The surface that the binder covered on this target, an SH3 domain-containing protein from Streptomyces, was a patch of strands and loops rich in aromatic and aliphatic side chains. Along its edges lay a short helical turn bearing an aspartate, a loop of small residues, and the tail of the chain.

The target sequence was: MGMRQMKRKAGAVLVATALLTGVSGFAAASSAQAAEAATCWGTNVTNNSSLETTMKGTYNLKVGVGTVCGNVRSVSTGSTFYVWCGAINPDSGVLWFLGRVKGDPTSKIGYMSSDNLNYVSGTWSYC

The starting design, a minibinder of 94 residues, was: SEQEINRFLWELQGEMREQFRRAFRRLKRRLANPEAKQRAVAEFNRLAQRFRKSAEARLEPFEGEEDYEQRFQQQFQQHFRAFQRRFEAYLRRQ

Here is the predicted structure of the unmutated complex.
Amino acid sequence: MGMRQMKRKAGAVLVATALLTGVSGFAAASSAQAAEAATCWGTNVTNNSSLETTMKGTYNLKVGVGTVCGNVRSVSTGSTFYVWCGAINPDSGVLWFLGRVKGDPTSKIGYMSSDNLNYVSGTWSYC
Amino acid sequence: SEQEINRFLWELQGEMREQFRRAFRRLKRRLANPEAKQRAVAEFNRLAQRFRKSAEARLEPFEGEEDYEQRFQQQFQQHFRAFQRRFEAYLRRQ
């Protein structure tokens, strides 16, 4: 593993404190409402990434962030998916990407779960 | 190289999600009473912190690359918040 050159940085000023204080978030969300209903999440549309991926299998491109969202189209195994930006579904914790399929004549954009993708190259940023 | 680091961060994101998911399932199976909520939250926080420390140690080969550490911490925080929300929703149903 060629990753031994990184110095442990205490420069992550908020990391330990902010993450460990997440307990207060639990108290604030103690609503009696049945909030477990699946929600189709959205994002702003932006292209701030250079990430290239390929499909692990055949899955649907979605209109939003989550499996509950409607379908744009089916995308076949091995297809290249160009990522524009990423978002984490706040209900499932799954990272999803907004992007487009290489060679799609409709040029439609949509969301794809990162679980469905093989890494090829580049980086991604949040939407 | 930058490509090597980017691939490592991609793999780390996948590991983090899978470990949080496994921890969540384990904690769900162990909850048996109404007093378990605070203990379960504390245990999840401890598991998440152990993953963070382990991941930070694996980032050491990239020292001096401040953008990569910041990218990891942002991803960790977002995944952690998402799993806290799921766990809280589950506890409300109990």

The binder met this surface with its first and third helices. From the first, Trp10 lay against the target's Leu51, Phe97, Leu117 and Tyr119, while Arg17 formed a salt bridge with the target's Asp115. The third ran from the target's Thr123, Trp124 and Tyr126 across to Ile88 and the loop around Asp91. All structures and effects here were computed rather than measured, by predicting each complex and comparing how its interface rated. Each step made its swaps on the best design so far, the template.

The opening step, Gln38Asp/Gln49Lys, left predicted binding essentially unchanged, and the starting design remained the template. Both positions were on the binder's second helix and had no steady contact with the target, as amides or as charged residues. The pose shifted and the binder's Phe83 left the target's Gly93, at no apparent cost.

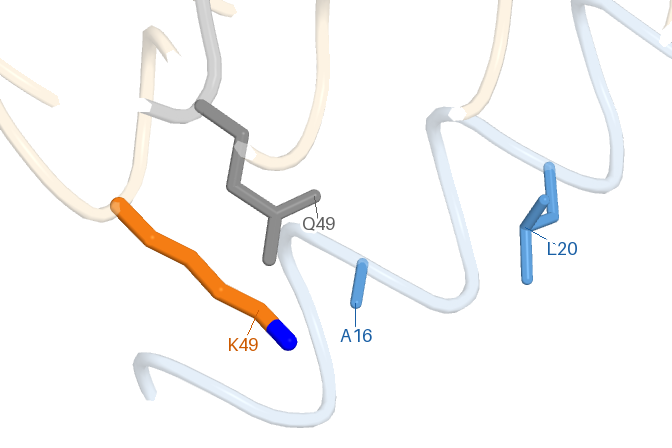
Gln49Lys near the target's Ala16 and Leu20, with the old side chain in gray, the new one in orange and target residues in blue. Throughout, dashed lines are the polar contacts of just the one model drawn; the description keeps to bonds found in a majority of the models.

With Arg58Leu, the modelled interface deteriorated, so the swap was dropped. Neither side chain engaged the target from this second-helix position, yet the binder took up a different pose. No direct contact accounted for the loss.

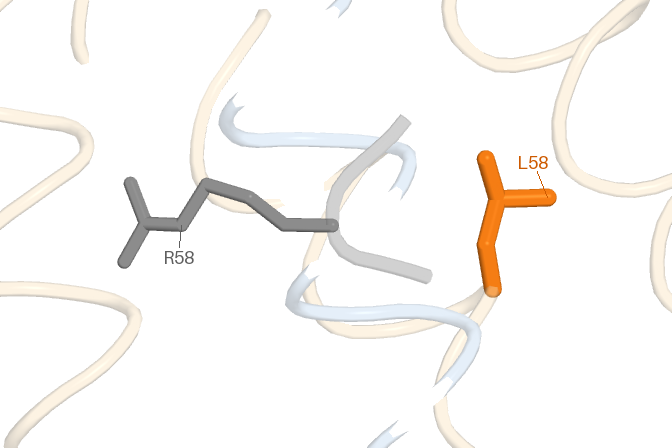
Arg58Leu, with the old binder laid onto the new pose and no target residue close enough to draw.

Next came Gln3Glu/Phe76Trp, which made predicted binding stronger and became the template. At the start of the first helix, Gln3 had hydrogen-bonded to the target's Tyr119 and the backbone of Val120 and rested on Ser121. Glutamate, lacking the amide's donor group, only grazed Tyr119 and Val120. Position 76, in the third helix, made no lasting target contact with either ring. As the pose shifted, however, the binder's Trp10 gained packing on the target's Trp124. That aromatic contact may have outweighed the lost hydrogen bonds, though neither swap could be credited alone.

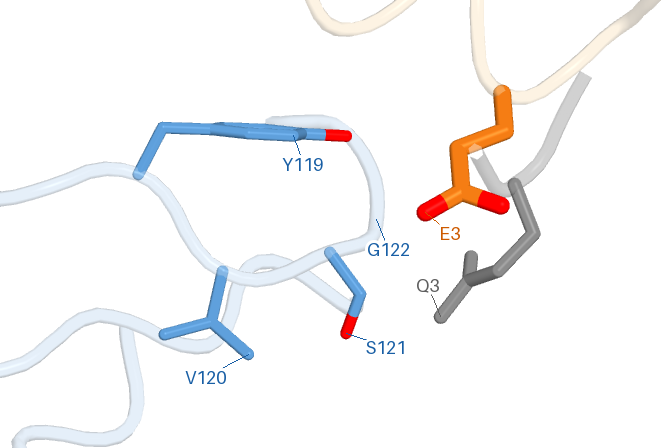
Gln3Glu beside the target's Tyr119, Val120, Ser121 and Gly122.

Leu9Trp weakened predicted binding sharply and was discarded. The binder's Leu9, next to Trp10, had only brushed the target's Trp124. The tryptophan found no steady contact, and the binder settled in a different pose, perhaps because the large ring did not fit the original arrangement.

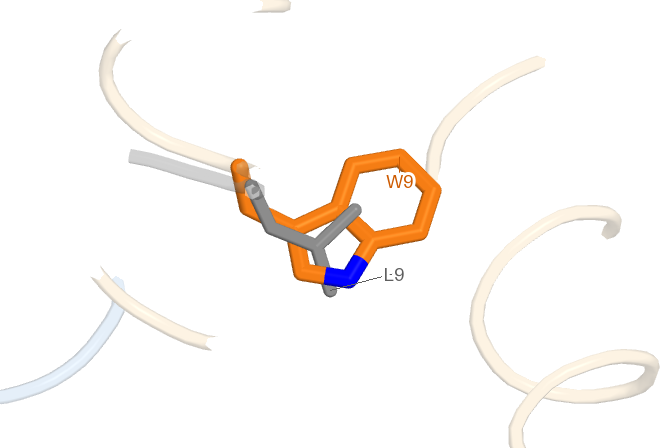
Leu9Trp, with the old binder overlaid on the new pose and no target residue within drawing range.

After Arg58Val, the modelled interface deteriorated badly, and the template stayed as it was. Position 58 again had no hold on the target. In the shifted pose, the binder's Arg17 and Arg21 gained polar contacts with the target's Ser114 and Asp115, respectively, but Trp10 lost the target's Thr53, Asn6 lost Gly122 and Arg71 lost Thr123. Since leucine had also fared poorly, a hydrophobic residue here may have disturbed the binder's own helices.

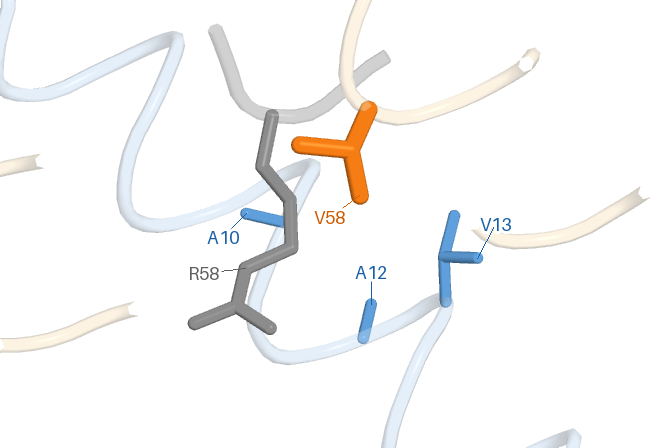
Arg58Val near the target's Ala10, Ala12 and Val13.

Leu47Glu/Arg86Asn gave weaker predicted binding and was not kept. From the third helix, Arg86 had lain along the target's Pro90, Asp91 and Ser92, hydrogen-bonding to the backbone of the latter two. In a different pose, the shorter asparagine retained only packing on Pro90. That was a plausible cause, but the new charge at position 47, on the second helix and out of contact with the target, could also have contributed.

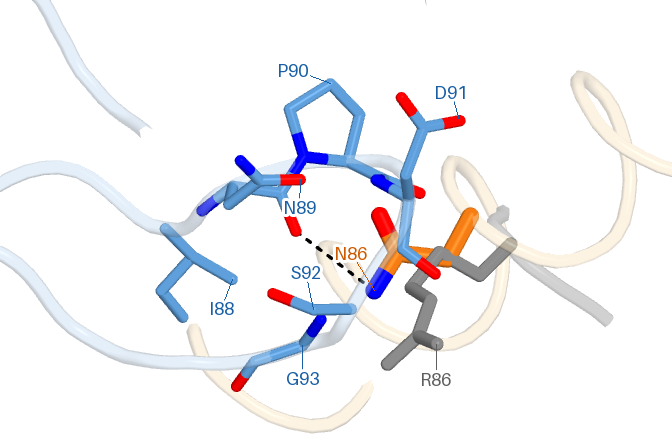
Arg86Asn at the target loop including Pro90, Asp91 and Ser92, with the old binder laid onto the new pose.

For Phe24Ser/Lys28Tyr, predicted binding was much weaker, and the pair was set aside. Neither first-helix position contacted the target steadily, before or after. The binder's Phe80 picked up the target's Leu19, while Trp10 lost the target's Trp124, Arg71 lost Thr123, and Arg93 lost its salt bridge with Glu36. Removing a phenylalanine might have loosened the binder's core, but the two swaps were never separated.

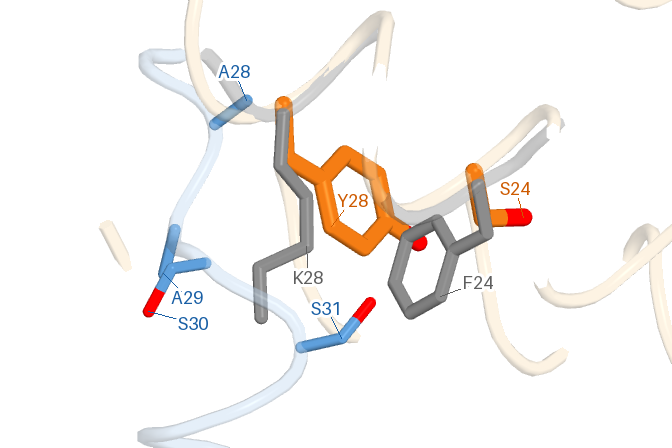
Phe24Ser/Lys28Tyr near the target's Ala28, Ala29, Ser30 and Ser31, with the old binder overlaid on the new pose.

Arg17Ala made no appreciable difference to the modelled interface, and the template kept its arginine. That side chain had packed on the target's Val94 and paired with Asp115, whereas alanine just skimmed Gly93. The binder's Asn6 also slipped off the target's Gly122. This salt bridge apparently contributed little, as can happen when water competes for the charges.

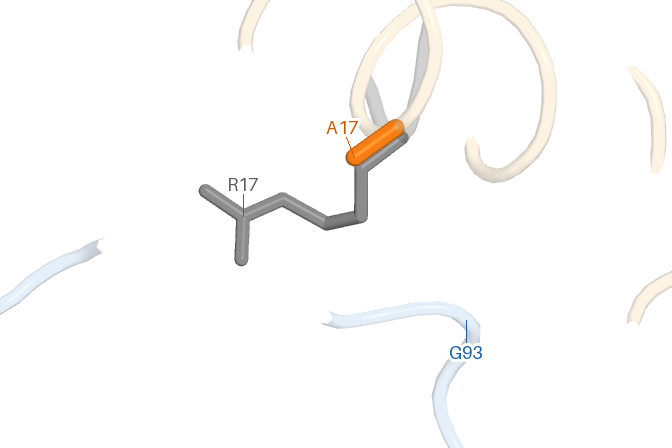
Arg17Ala beside the target's Gly93, with the old binder laid onto the new pose.

With Gly14Arg, the modelled interface improved, and the swap was carried forward. The glycine, one turn along from Trp10, had offered the target nothing. Arginine reached out to form a salt bridge with the target's Asp115 and a hydrogen bond to the backbone of Ser114, although it came close to the like charge of Lys56. The binder's Arg17 gained the target's Gly93, while Asn6 left Gly122 and Thr123, and Arg86 lost its hydrogen bond to Ser92. The new polar contacts probably outweighed these costs, and replacing a flexible glycine may also have steadied the helix.

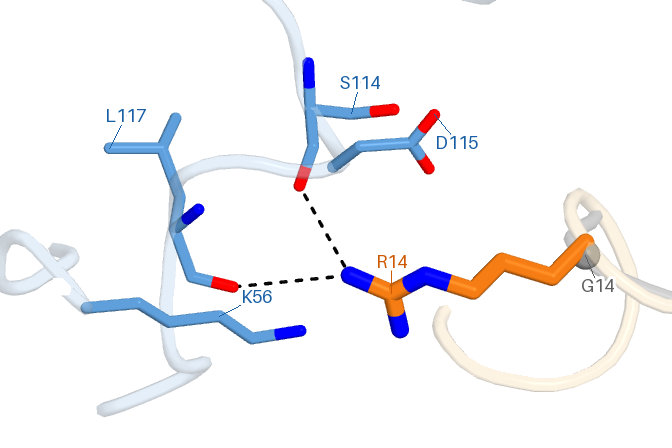
Gly14Arg among the target's Lys56, Ser114, Asp115 and Leu117, with the old binder overlaid on the new pose.

Predicted binding held level with Tyr68Trp, which was not adopted. This third-helix position had no regular contact with the target using either aromatic ring, and the larger one seemed to be tolerated despite a shift in pose.

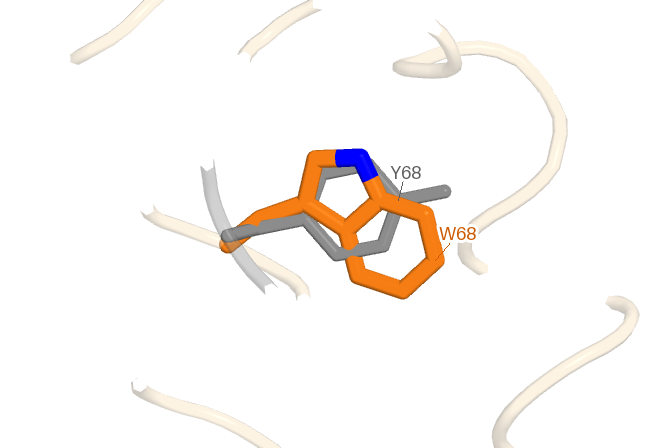
Tyr68Trp, with the old binder laid onto the new pose and no target residue near enough to show.

Arg7Ile/Arg52Ile caused a large deterioration in the modelled interface and was rejected. On the first helix, isoleucine packed on the target's Tyr119 as Arg7 had. On the second, Arg52 had grazed the target's Leu19, and Ile52 now packed on Leu14, while the binder's Leu91 met the target's Phe26. Meanwhile the binder's Trp10 lost the target's Thr53, Arg14 lost its salt bridge with Asp115, and Arg21 lost its hydrogen bond to the Ser92 backbone. Hydrophobic contacts with the target's N-terminal stretch evidently did not make up for losses at the main site, whichever swap was responsible.

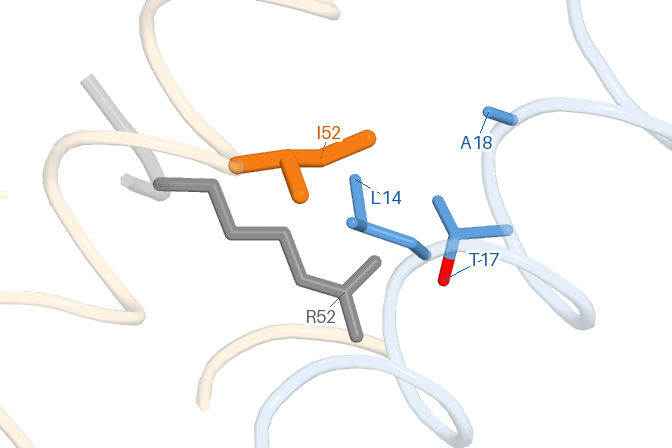
Arg52Ile near the target's Leu14, Thr17 and Ala18.

Leu9Glu/Phe72Lys made predicted binding far weaker, leaving the template in place. Where Leu9 had only brushed the target's Trp124, Glu9 packed on Trp124 and Tyr126 and hydrogen-bonded to Tyr126, but it did so in a different pose. Position 72, in the third helix, had no steady target contact either way. Both swaps put a charge in place of a hydrophobic side chain, so either could have upset the binder's own packing.

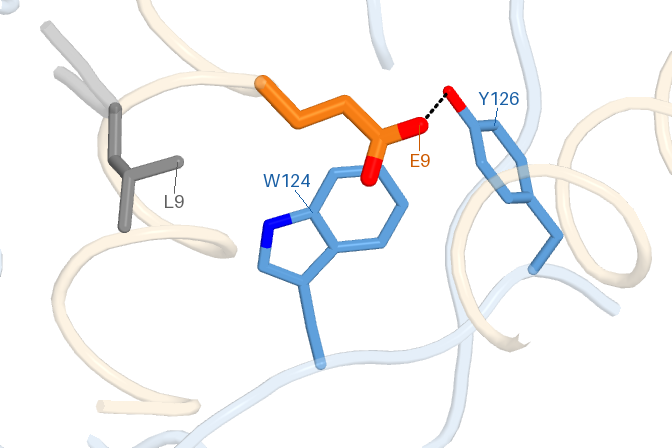
Leu9Glu beside the target's Trp124 and Tyr126, with the old binder overlaid on the new pose.

The modelled interface deteriorated steeply with Arg86Gln, and arginine was retained. It had hydrogen-bonded to the backbone of the target's Asp91; glutamine instead packed on Pro90 and bonded to the backbone of Gly93. Elsewhere, the binder's Trp10 lost the target's Thr53, Arg21 lost Ser92 and Gln74 lost Tyr126. Taken with the earlier asparagine, this suggested that arginine's reach and positive charge suited the Asp91 loop better than a neutral amide.

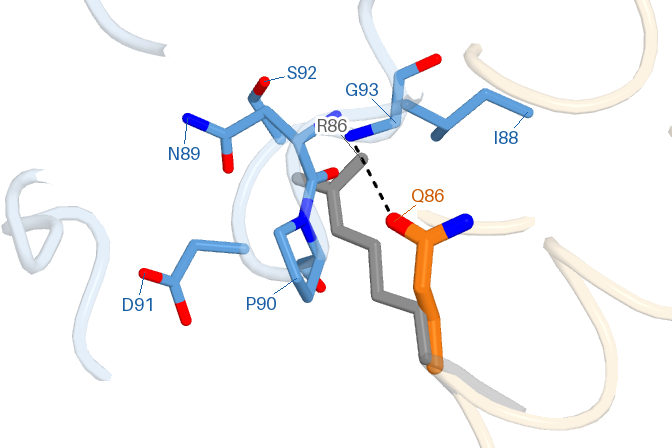
Arg86Gln at the target loop including Pro90, Asp91 and Gly93, with the old binder laid onto the new pose.

Gln73Glu left predicted binding about where it was and was not taken up. The pose shifted, but neither amide nor acid engaged the target from this third-helix position, so the added charge seemed to matter little.

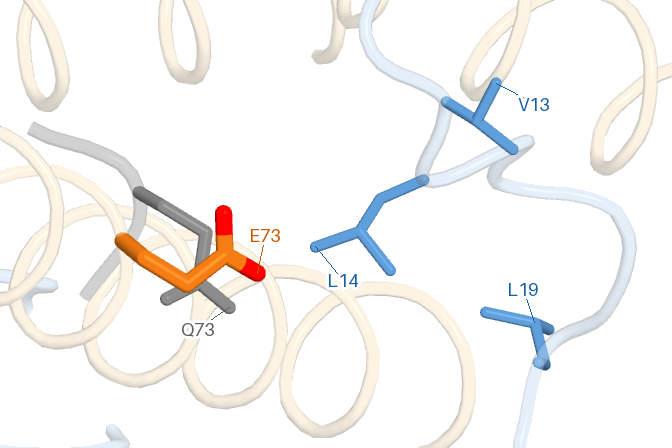
Gln73Glu near the target's Val13, Leu14 and Leu19.

Its neighbour's swap, Phe72Val, produced much weaker predicted binding and was dropped. Neither residue had a steady target contact, yet the binder's Trp10 came away from the target's Thr53, Leu117 and Trp124. New packing of the binder's Asn6 on the target's Thr123, and of Arg17 on Leu95, did not compensate. Together with the lysine variant, this suggested that Phe72 supported the interface from within the binder.

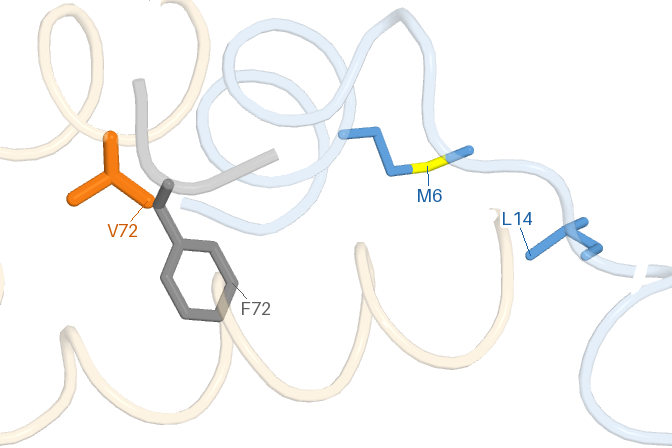
Phe72Val near the target's Met6 and Leu14.

With Gln13Met, the modelled interface deteriorated, and the template was unchanged. Gln13, a turn from Trp10, had packed on the target's Leu95 and Trp124. Methionine might have seemed a natural partner for them, but it made no lasting contact and the binder adopted a different pose. The contacts did not reveal why the polar side chain sat better.

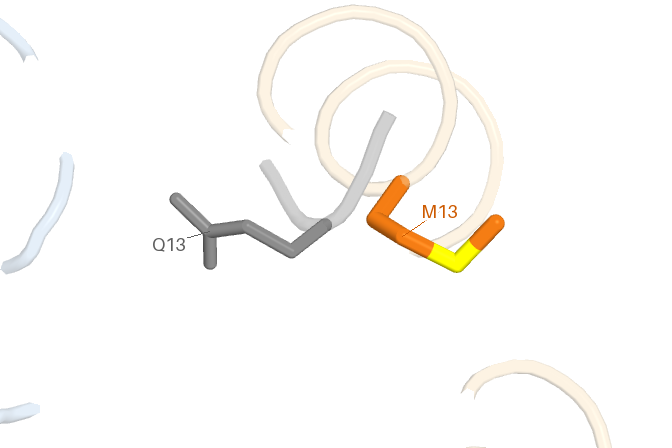
Gln13Met, with the old binder overlaid on the new pose and no target residue close enough to draw.

Ala82Val strengthened predicted binding and gave a new template. From the third helix, alanine had packed on the target's Ile88 alone, while valine covered both Ile88 and Pro90. With the shift in pose, the binder's His79 also reached the target's Leu95. The small branched side chain probably filled spare room against this nonpolar edge.

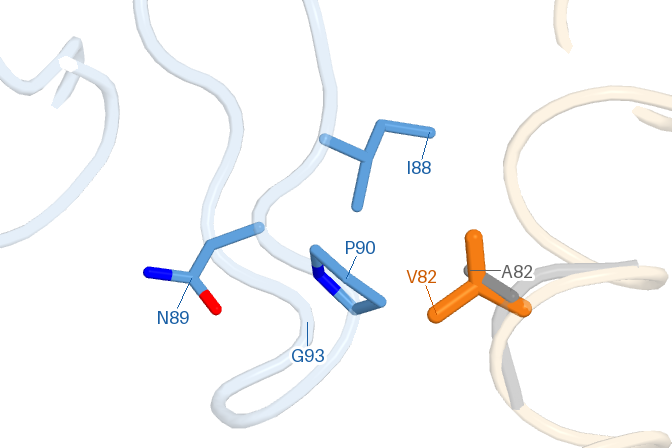
Ala82Val against the target's Ile88 and Pro90, with Asn89 and Gly93 nearby.

Tried again on this template, Gln73Glu once more had no clear effect on the modelled interface and was left out. As before, neither side chain had a steady contact with the target.

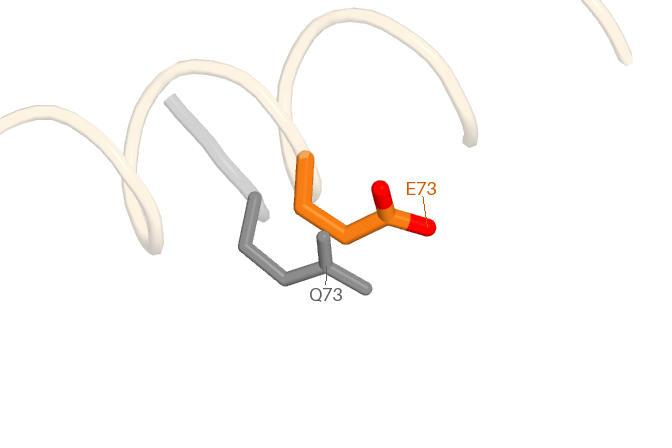
Gln73Glu, with no target residue within drawing range.

The best design overall therefore carried Gln3Glu/Gly14Arg/Phe76Trp/Ala82Val. Its interface was confidently modelled, and its predicted binding was far stronger than that of the starting design.

Its sequence was: SEEEINRFLWELQREMREQFRRAFRRLKRRLANPEAKQRAVAEFNRLAQRFRKSAEARLEPFEGEEDYEQRFQQQWQQHFRVFQRRFEAYLRRQ

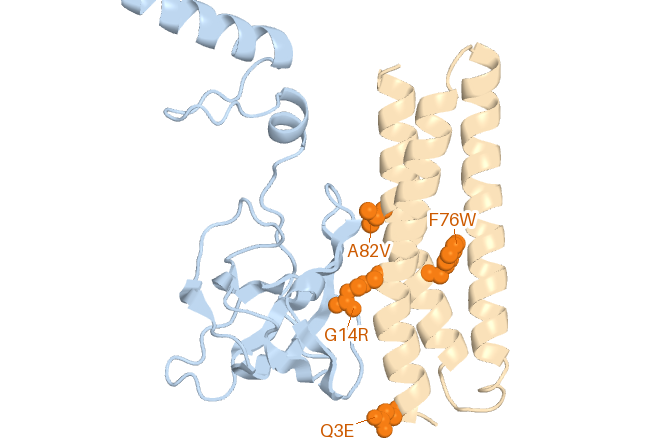
The whole final complex, with the target in pale blue, the binder in pale orange and the side chains that differ from the start as orange spheres.

What the predictions favored on this target was a large aromatic anchor with well-placed side chains around it. The binder's Trp10, though never itself swapped, lay against the target's Leu51, Thr53, Phe97, Leu117, Tyr119 and Trp124, and several of the largest deteriorations came with a loss of its contacts. Beside it, the models preferred glutamine to methionine at binder position 13, over the target's Leu95 and Trp124, and arginine to glycine at 14, facing Asp115. On the third helix they favored a small branched hydrophobe at 82, against the target's Ile88 and Pro90, and arginine at 86, reaching the Asp91 backbone. The binder's His79 completed that face, packing on the target's Ile88, Leu95 and Tyr126 and hydrogen-bonding to the tyrosine. Glu3 and Trp76 were favored as a pair, while Arg17 appeared dispensable when tested, before Arg14 was present.

The predictions argued against a bulky ring at binder position 9, a neutral amide at 86, leucine or valine at 58, and giving up Phe72. They also disfavored variants that gained contacts on the target's N-terminal stretch while loosening the anchor, so a new contact appeared worthwhile only when the packing around Trp10 survived.